Antibody substitutions against a Salinibacterium DUF2795 protein

The surface this antibody covers is made of two helical stretches, the loops beside them and the C-terminal tail, with aliphatic side chains lying among arginines and exposed backbone. It belongs to a DUF2795 domain-containing protein from an unclassified Salinibacterium. All structures and changes in binding here are predictions, not measurements.

Target sequence: MTSLDIGRLRAVLRDMDFPATRDDLLREARRSAGDDATVRTLHDLPDRSFNGSSAVIAALSGNRQSFPVV

Starting Fv, heavy and light variable domains: VH: QVQLVQSGAEVKKPGASVKVSCKASGYIFTKLNIHWVRQAPGQGLEWMGTIILLIEDENYAQKFQGRVSMTRDTSTSTVYMELSSLRYEDTAVYYCAREAPHIPSDSPGPVGVSFDYWGQGTLVTVSS VL: QSVLTQPASVSGSPGQSITISCTGTSSDVGRYGSVSWYQQHPGKAPKLMIYEVSERPSGVSSRFSGSKSGNTASLTISGLQAEDEADYYCFSQASSNIYVFGGGTKLTVL

Modelled complex:
Amino acid sequence: MTSLDIGRLRAVLRDMDFPATRDDLLREARRSAGDDATVRTLHDLPDRSFNGSSAVIAALSGNRQSFPVV
Amino acid sequence: QVQLVQSGAEVKKPGASVKVSCKASGYIFTKLNIHWVRQAPGQGLEWMGTIILLIEDENYAQKFQGRVSMTRDTSTSTVYMELSSLRYEDTAVYYCAREAPHIPSDSPGPVGVSFDYWGQGTLVTVSS
Amino acid sequence: QSVLTQPASVSGSPGQSITISCTGTSSDVGRYGSVSWYQQHPGKAPKLMIYEVSERPSGVSSRFSGSKSGNTASLTISGLQAEDEADYYCFSQASSNIYVFGGGTKLTVL
């Protein structure tokens, strides 16, 4: 399984216009990141609206299924 | 047993810089964000900025742009806040605070920022 | 910059209910919609009481509740007790990845 690329995730989040939904984030990731790991990570977000990069990262931490286990 | 332990009190002269540390334990350091909040004597809470550890990104309140820098040392699970060109009005208690992870709920509202754990605070006194 | 307006003080008697308001604008509280509330006793770090407008963290009494209407969030404390005497702060997003606390409200229990 391909590990999450932090640089690509950062790029997606920096390009977002917030507030943004999970679908908004997925659309941006498919358009710009170009890798399945980033899309898979974002797909596991709750189906909610997010107010910023900080909120997205906090939600990924609460949903541990989308993070690789070291 | 999440814990945020900050460095000790500082006394500085106007024009100097101060660097406050905040050591995190009891959770995976890079998974959650750290914010810095200060409180001048007898005053309210003032948000200074955030460091988003996972993606290595920082956001600062406009008031502190150009004077504040937030950095991290992953090997020691420590975040630093450095404030330069100190003034008398920078005298305050400086807190680090952990951004809460998202807790699943049926709430339809947007996911925002809250702080579930705080450091003990670091008093910085700017005095001549 | 953005300001979240809270009353400077409120008071109530033991057993009563009180409400603390936090008023922003359509470009902060209205746009982002997420507000959290903090209790601070003298000499202590703040404690999270309410997040995402109305959600209560584990360990926080159900006497604390939150709501929002338009650009104003409210914290309601029912069944006032002496230990509720503290400073209360709202917290909201002000703009993209930028946040702000309200000015704070001192609650006195008479």
């Amino acid at each position: 399984m391909t590990s999450l690329d932090i640089g690509r995730l950062r790029a997606v989040l920096r390009d977002m216009d917030f507030p943004a939904t999970r679908d908004d984030l997925l659309r941006e990731a498919r358009r710009s990141a170009g890798d399945d790991a980033t899309v898979r990570t974002l797909h596991d977000l709750p189906d909610r609206s997010f107010n910023g990069s900080s909120a997205v990262i906090a939600a990924l931490s609460g949903n541990r299924q989308s993070f690789p286990v070291v | 047993q999440v814990q945020l332990v900050q460095s000790g009190a500082e006394v500085k002269k106007p024009g100097a810089s101060v660097k406050v540390s905040c050591k995190a334990s009891g959770y995976i350091f890079t998974k959650l964000n750290i914010h810095w909040v200060r409180q001048a004597p007898g005053q309210g809470l003032e948000w200074m900025g955030t460091i988003i550890l996972l993606i290595e990104d920082e956001n600062y309140a406009q008031k502190f742009q150009g004077r504040v820098s937030m950095t991290r040392d992953t090997s020691t699970s420590t975040v630093y806040m450095e404030l330069s060109s100190l003034r008398y009005e920078d005298t305050a208690v400086y807190y680090c605070a952990r951004e809460a992870p998202h807790i699943p709920s049926d709430s339809p509202g947007p996911v925002g920022v809250s702080f579930d754990y705080w450091g003990q605070g670091t008093l910085v006194t700017v005095s001549s | 910059q953005s300001v979240l307006t809270q009353p400077a003080s409120v008071s109530g008697s033991p057993g009563q209910s009180i409400t603390i308001s936090c008023t922003g604008t359509s470009s902060d509280v209205g746009r982002y919609g997420s507000v959290s509330w903090y209790q601070q006793h003298p000499g202590k770090a703040p404690k999270l009481m309410i997040y995402e407008v109305s959600e209560r963290p584990s360990g926080v009494s159900s006497r604390f509740s939150g709501s929002k209407s338009g650009n104003t969030a409210s914290l309601t404390i029912s069944g006032l007790q002496a230990e509720d005497e503290a400073d209360y702060y709202c917290f909201s997003q002000a703009s993209s990845n930028i946040y702000v606390f309200g000015g704070g409200t001192k609650l006195t229990v008479l």

Numbering runs sequentially along each chain rather than following an antibody scheme. Binder residues are marked heavy-chain or light-chain, and each round modifies the incumbent, meaning the best design so far.

Round 1. Introduce heavy-chain D57->K and light-chain S34->E, and what you get is a predicted decline in binding. Heavy-chain D57, in CDR-H2, forms a salt bridge with target R14, whereas lysine shares the arginine's charge and finds no lasting partner. The new CDR-L1 glutamate only grazes target R48, and light-chain R31 loses its links to target D17 and F18. The charge reversal is a plausible cause, though it is not tested alone.

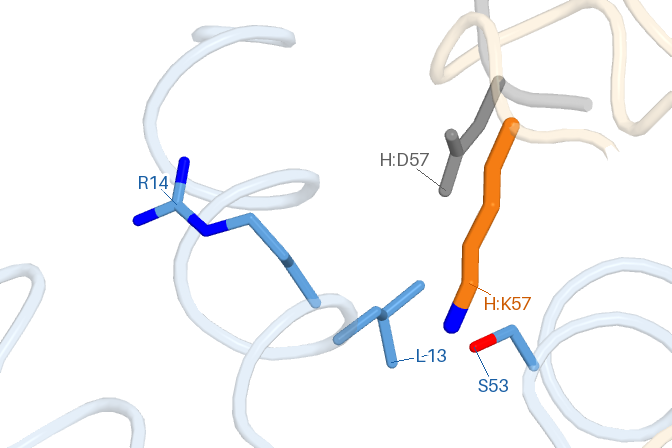
Heavy-chain D57->K near target L13, R14 and S53, with the old side chain gray, the new one orange and target residues blue. Only one of the repeated predictions is pictured each time, with dashes for its possible hydrogen bonds; the discussion ignores those that don't recur across predictions.

Round 2. A combined CDR-H2 and CDR-H3 change, heavy-chain L54->Y, I55->D and H102->I, is predicted to weaken binding sharply. In the incumbent, heavy-chain L54 and I55 cover target I6, L9, I57 and F67, while heavy-chain H102 rests on target A59. The variant has no reliable modelled placement, so its contacts are unknown. A carboxylate on that greasy patch would be costly, but any of the substitutions could contribute.

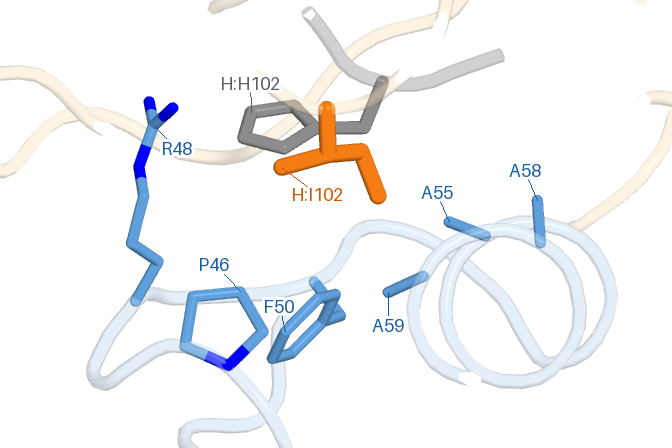
Heavy-chain H102->I with target P46, R48, F50, A55, A58 and A59.

Round 3. The binder bearing heavy-chain L54->V is expected to stick less well than the incumbent. Leucine reaches target I6, I57 and F67, and the shorter valine keeps I57 and F67 but misses I6. The heavy-chain D57 salt bridge and the hydrogen bond from heavy-chain E99 to target S54 also disappear. Since this substitution stands alone, it suggests that the site needs leucine's reach as well as its hydrophobicity.

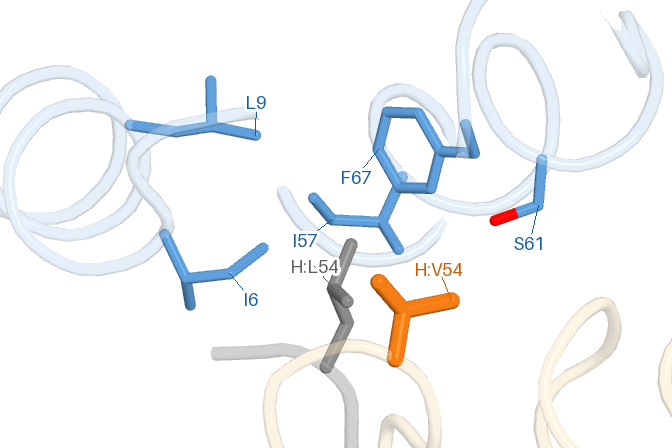
Heavy-chain L54->V among target I6, L9, I57, S61 and F67.

Round 4. Make heavy-chain K31->R, and the prediction is essentially no shift in binding. Both side chains at this CDR-H1 position lie against target F67, and the backbone hydrogen bond to target S61 survives. The lysine's close approach to the like-charged target R64 goes away without evident benefit. Either long, basic residue seems to serve.

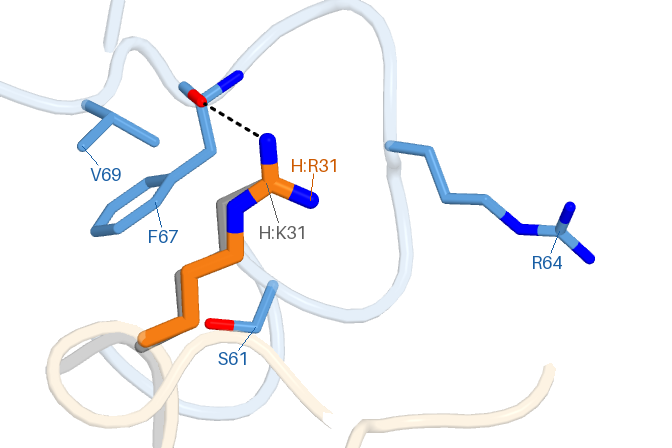
Heavy-chain K31->R beside target S61, R64, F67 and V69.

Round 5. A pair of CDR-H3 substitutions, heavy-chain S107->D and G112->A, leaves predicted binding about as it is. The aspartate, like the serine, only brushes target R48 and forms no salt bridge, while the alanine sits lightly by target N51. Light-chain R31 lets go of target D17 and F18 as light-chain S96 picks up F18, so gains and losses may cancel.

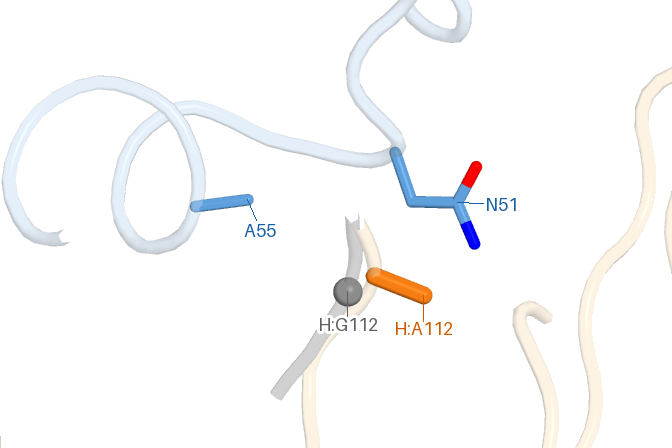
Heavy-chain G112->A next to target N51 and A55.

Round 6. With heavy-chain L54->R and light-chain Y99->W, the binder is predicted to hold far more weakly than the incumbent. No trustworthy complex emerges. Arginine brings a charge to the position facing target I6, I57 and F67, and tryptophan enlarges a CDR-L3 residue that just reaches target S54. The arginine is the likelier culprit, given that even valine is a poor replacement there.

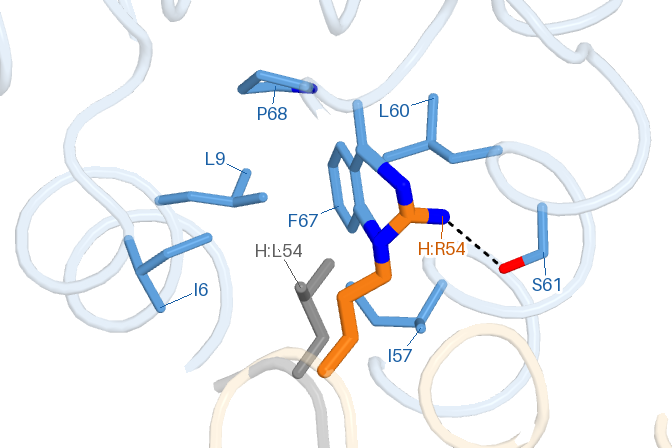
Heavy-chain L54->R with target I6, L9, I57, S61 and F67.

Round 7. Introduce heavy-chain S107->W and P110->L, and computed binding declines. The proline lies against target S49, but leucine gives that up for a glancing contact with target R48. Tryptophan makes no persistent contact, and heavy-chain I55 loses target L9. The added bulk buys no packing, and removing proline may also loosen CDR-H3.

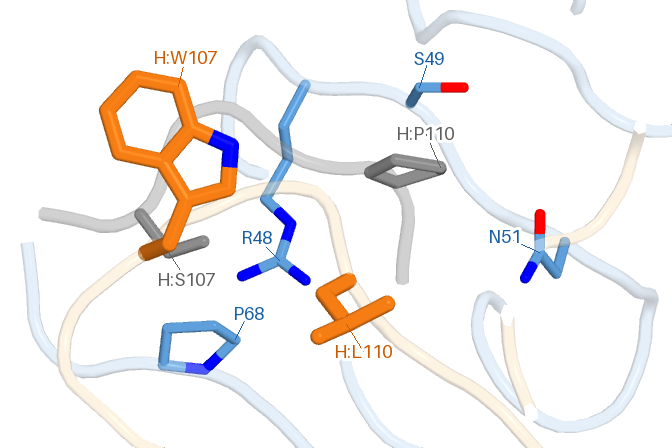
Heavy-chain P110->L and S107->W with target R48, S49, N51 and P68.

Round 8. A two-chain change, heavy-chain E99->D with light-chain Y32->R, leaves expected binding roughly level. The shorter acid, in CDR-H3, loses its hydrogen bond to target S54. The CDR-L1 arginine gives up tyrosine's packing against target P19 and N51, and light-chain R31 again releases target D17. A new salt bridge between heavy-chain E56 and target R10 may compensate, but the contacts do not fully explain why so much loss is tolerated.

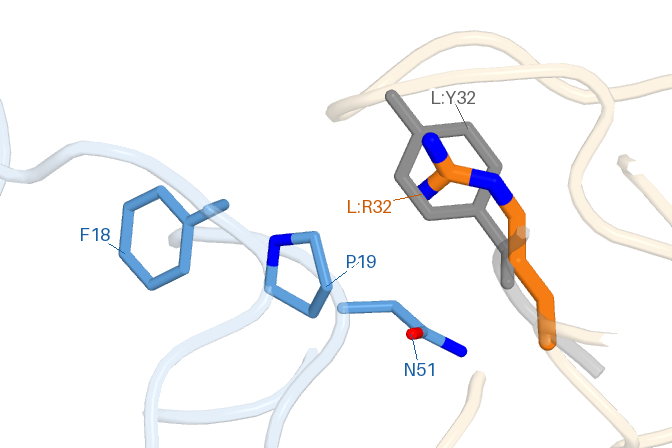
Light-chain Y32->R beside target F18, P19 and N51.

Round 9. The binder bearing heavy-chain I28->T and I52->L is predicted to stick better than the incumbent, and takes its place. The CDR-H1 threonine just reaches target V70, where isoleucine had no regular contact. In CDR-H2, leucine keeps target S54 and I57 but leaves S53. Nearby, heavy-chain I55 trades target I6 for L13, and heavy-chain H102 gains a hydrogen bond to target R48. Leucine's different branching may reseat the loop, although the credit belongs to the pair.

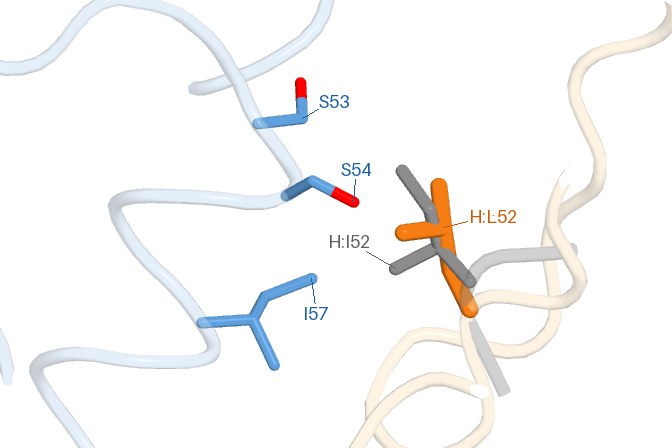
Heavy-chain I52->L against target S53, S54 and I57.

Round 10. Put in heavy-chain Y27->S and light-chain E52->T, and you get no real shift in predicted binding. Heavy-chain position 27 stays clear of the target either way. Threonine removes the CDR-L2 salt bridge to target R48, while light-chain Y99 gains a hydrogen bond to target S54. That salt bridge appears dispensable here, perhaps because water competes well for such charges. The incumbent stays.

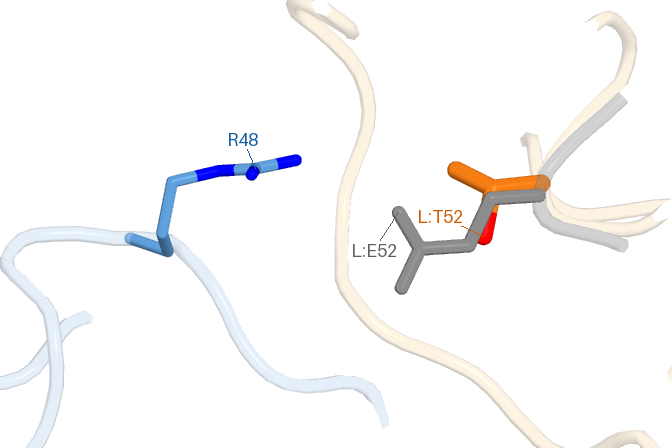
Light-chain E52->T near target R48.

Round 11. A lone CDR-H3 substitution, heavy-chain P104->K, leaves modelled binding much as it was. Neither residue engages the target consistently, and the only addition is heavy-chain P110 settling against target N51. The position probably faces solvent, where lysine is easily accommodated.

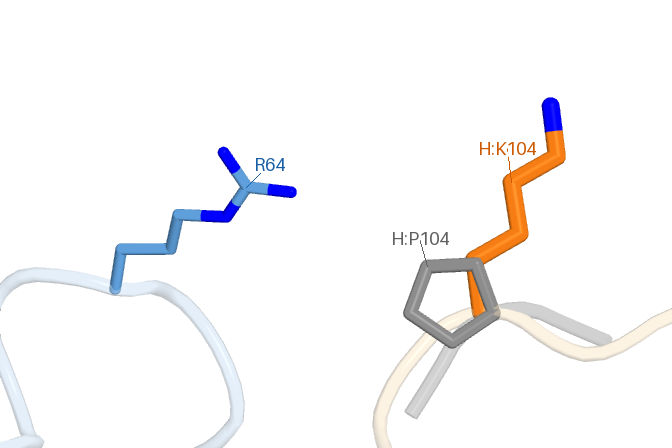
Heavy-chain P104->K with target R64.

Round 12. Carrying heavy-chain H102->L, the binder is expected to stick better than the incumbent and so replaces it. The main-chain hydrogen bond to target A58 and the contact with A59 both remain. Leucine gives up histidine's hydrogen bond to target R48 and adds packing against target P46, while heavy-chain P110 eases off target S49. This isolated gain suggests that a nonpolar side chain suits the proline and alanine surface. Isoleucine here in round 2 came with other substitutions, so it says little on that point.

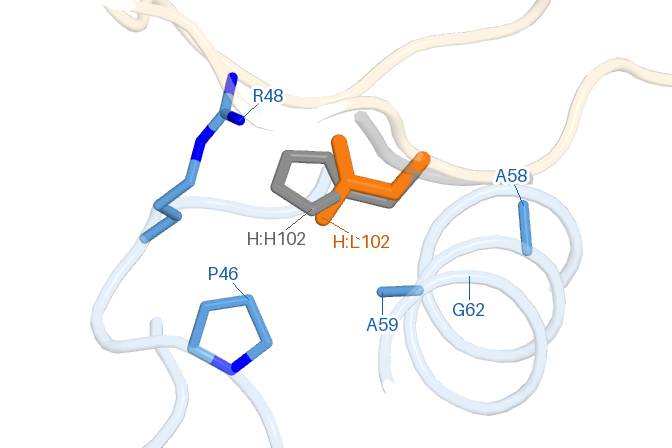
Heavy-chain H102->L among target P46, R48, A58, A59 and G62.

Round 13. Introduce heavy-chain I103->W and P110->W plus light-chain N97->R, and the result is a steep predicted decline. Heavy-chain W103 newly reaches target A59, while W110 only skims target S49. The CDR-L3 arginine exchanges asparagine's hydrogen bond to the target S53 backbone for bonds to the backbone of target L13, R14 and M16. The antibody also sits differently, so these larger side chains may win their contacts at the expense of the overall fit.

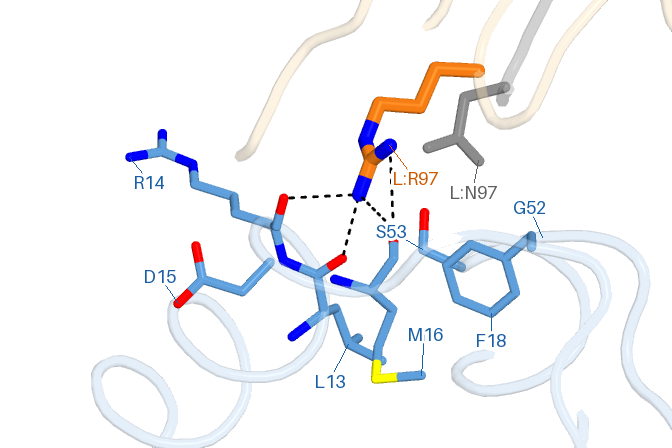
Light-chain N97->R with target L13, R14, M16, F18 and S53.

Round 14. Paired CDR-H1 and CDR-L1 substitutions, heavy-chain N33->R and light-chain S34->R, greatly weaken predicted binding. The asparagine hydrogen-bonds to the backbone of target S54 and lies against target I57, whereas the serine scarcely meets target N51. The variant cannot be placed with confidence. Arginine may be too long for the asparagine's spot against the helix, but the light-chain change could matter too.

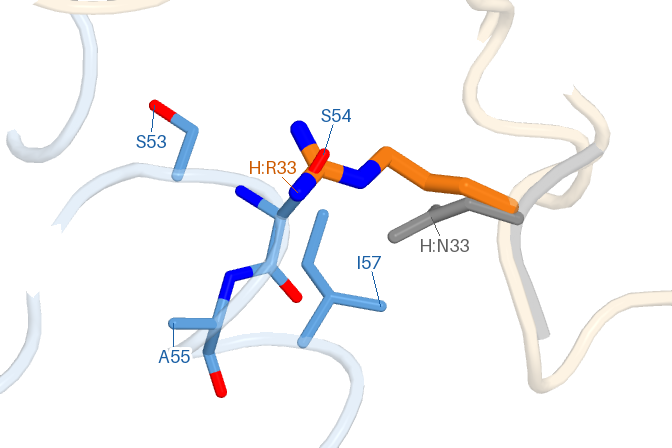
Heavy-chain N33->R, laid onto the earlier design's pose, with target S53, S54, A55 and I57.

Round 15. The binder bearing heavy-chain L52->I, P101->F and P108->D is computed to stick far less well than the incumbent. The restored isoleucine regains target S53, phenylalanine spreads over target A58, A59 and G62, and aspartate remains marginal to target R48. However, the antibody moves on the target, heavy-chain L102 loses target A59, and light-chain E52 loses its salt bridge. The ring may be displacing its CDR-H3 neighbor, though no variant separates these effects.

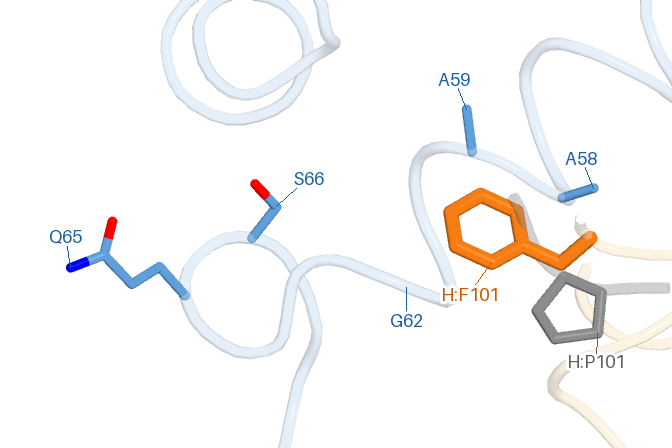
Heavy-chain P101->F by target A58, A59 and G62.

Round 16. Swap in heavy-chain I55->Y and light-chain Q93->H, and what follows is a large drop in predicted binding. The isoleucine nestles among target L9, R10, L13 and I57, and the CDR-L3 glutamine hydrogen-bonds to the backbone of target N51. No dependable arrangement is found for the variant. Rigid rings may fit these sites poorly, and both replacements of heavy-chain I55, neither made alone, are consistent with a preference for an aliphatic residue.

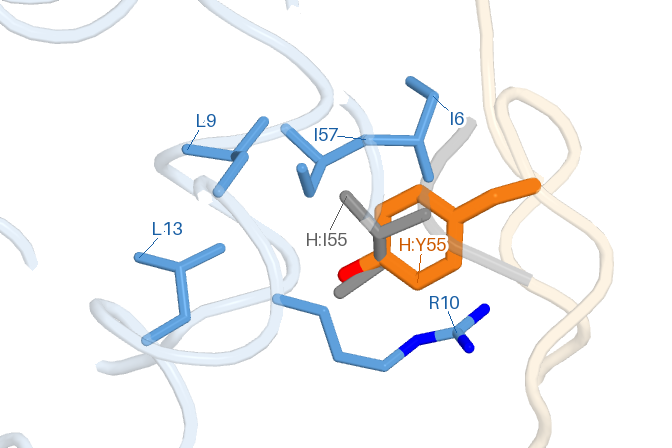
Heavy-chain I55->Y among target I6, L9, R10, L13 and I57.

Round 17. A change across three loops, heavy-chain T28->I and P108->R with light-chain Q93->N, is predicted to strengthen binding, and all three carry forward. The returning isoleucine now lies against target V69 and V70, a natural hydrophobic match. Asparagine keeps the hydrogen bond to the target N51 backbone with less packing, and arginine, like proline, only grazes target R48. Heavy-chain S107 gains a hydrogen bond to target R48, and light-chain Y32 one to the target F18 backbone. No single substitution can claim the gain, but the threonine from round 9 is evidently not required.

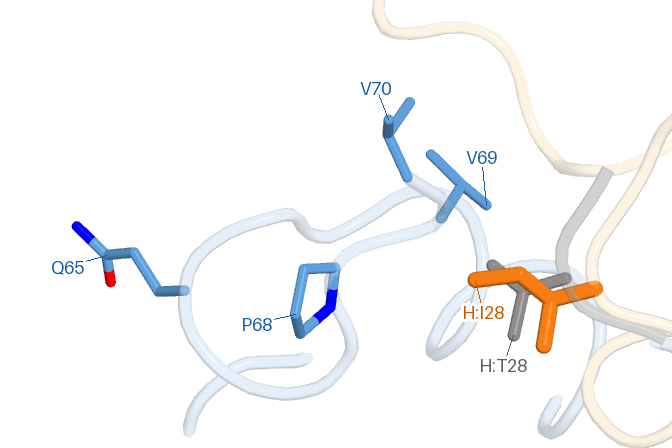
Heavy-chain T28->I beside target Q65, P68, V69 and V70.

Round 18. With heavy-chain N33->L and R108->W, the binder is expected to hold far more weakly than the incumbent. Again there is no credible complex to inspect. Leucine is close to asparagine in size but cannot make its side-chain hydrogen bond to the target S54 backbone, while tryptophan replaces a peripheral residue. Together with round 14, this points tentatively to a need for a small polar residue at heavy-chain position 33.

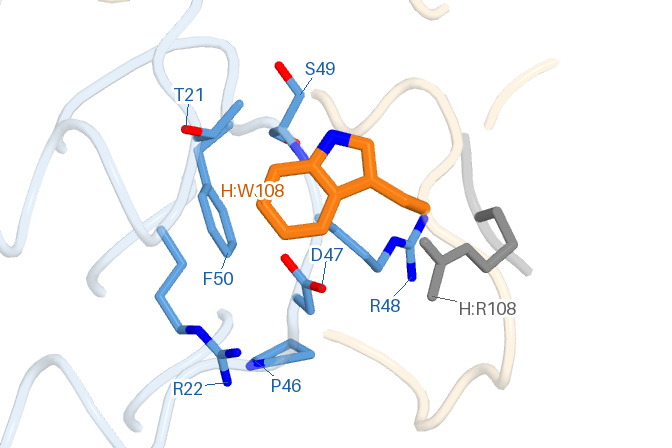
Heavy-chain R108->W, laid onto the earlier design's pose, with target P46, D47, R48, S49 and F50.

The best design is the one from round 17, with a confidently modelled interface and far better predicted binding than the start. Its net substitutions are heavy-chain I52->L, H102->L and P108->R, plus light-chain Q93->N.

Final sequence: VH: QVQLVQSGAEVKKPGASVKVSCKASGYIFTKLNIHWVRQAPGQGLEWMGTILLLIEDENYAQKFQGRVSMTRDTSTSTVYMELSSLRYEDTAVYYCAREAPLIPSDSRGPVGVSFDYWGQGTLVTVSS VL: QSVLTQPASVSGSPGQSITISCTGTSSDVGRYGSVSWYQQHPGKAPKLMIYEVSERPSGVSSRFSGSKSGNTASLTISGLQAEDEADYYCFSNASSNIYVFGGGTKLTVL

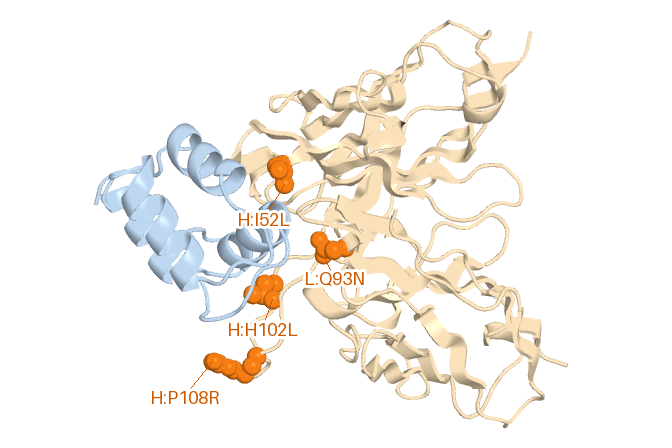
The whole final complex, with the target pale blue, the binder pale orange and side chains that differ from the start as orange spheres.

For this target, the predictions favor aliphatic side chains of the right length. Heavy-chain L52, L54 and I55 cover the patch around target I6, L9, L13, I57 and F67, heavy-chain L102 sits on target A59, and heavy-chain I28 meets the tail. The evidence is cleanest for the leucines at heavy-chain 54 and 102, which are tested alone.

Around that patch, the models favor a compact amide at heavy-chain 33, an acid at heavy-chain 57 facing target R14, and an amide at light-chain 93 for the target N51 backbone. Heavy-chain V111 pairs its backbone with target S49 and N51, though it is never varied. Heavy-chain 27, 31 and 104 and light-chain 52 tolerate the replacements tried.

The predictions argue against shortening heavy-chain L54. Less firmly, since these substitutions come in groups, they disfavor charges or aromatic rings at heavy-chain 54 and 55, reversing the charge at heavy-chain 57, and loading CDR-H3 with bulky aromatics, even ones that add contacts.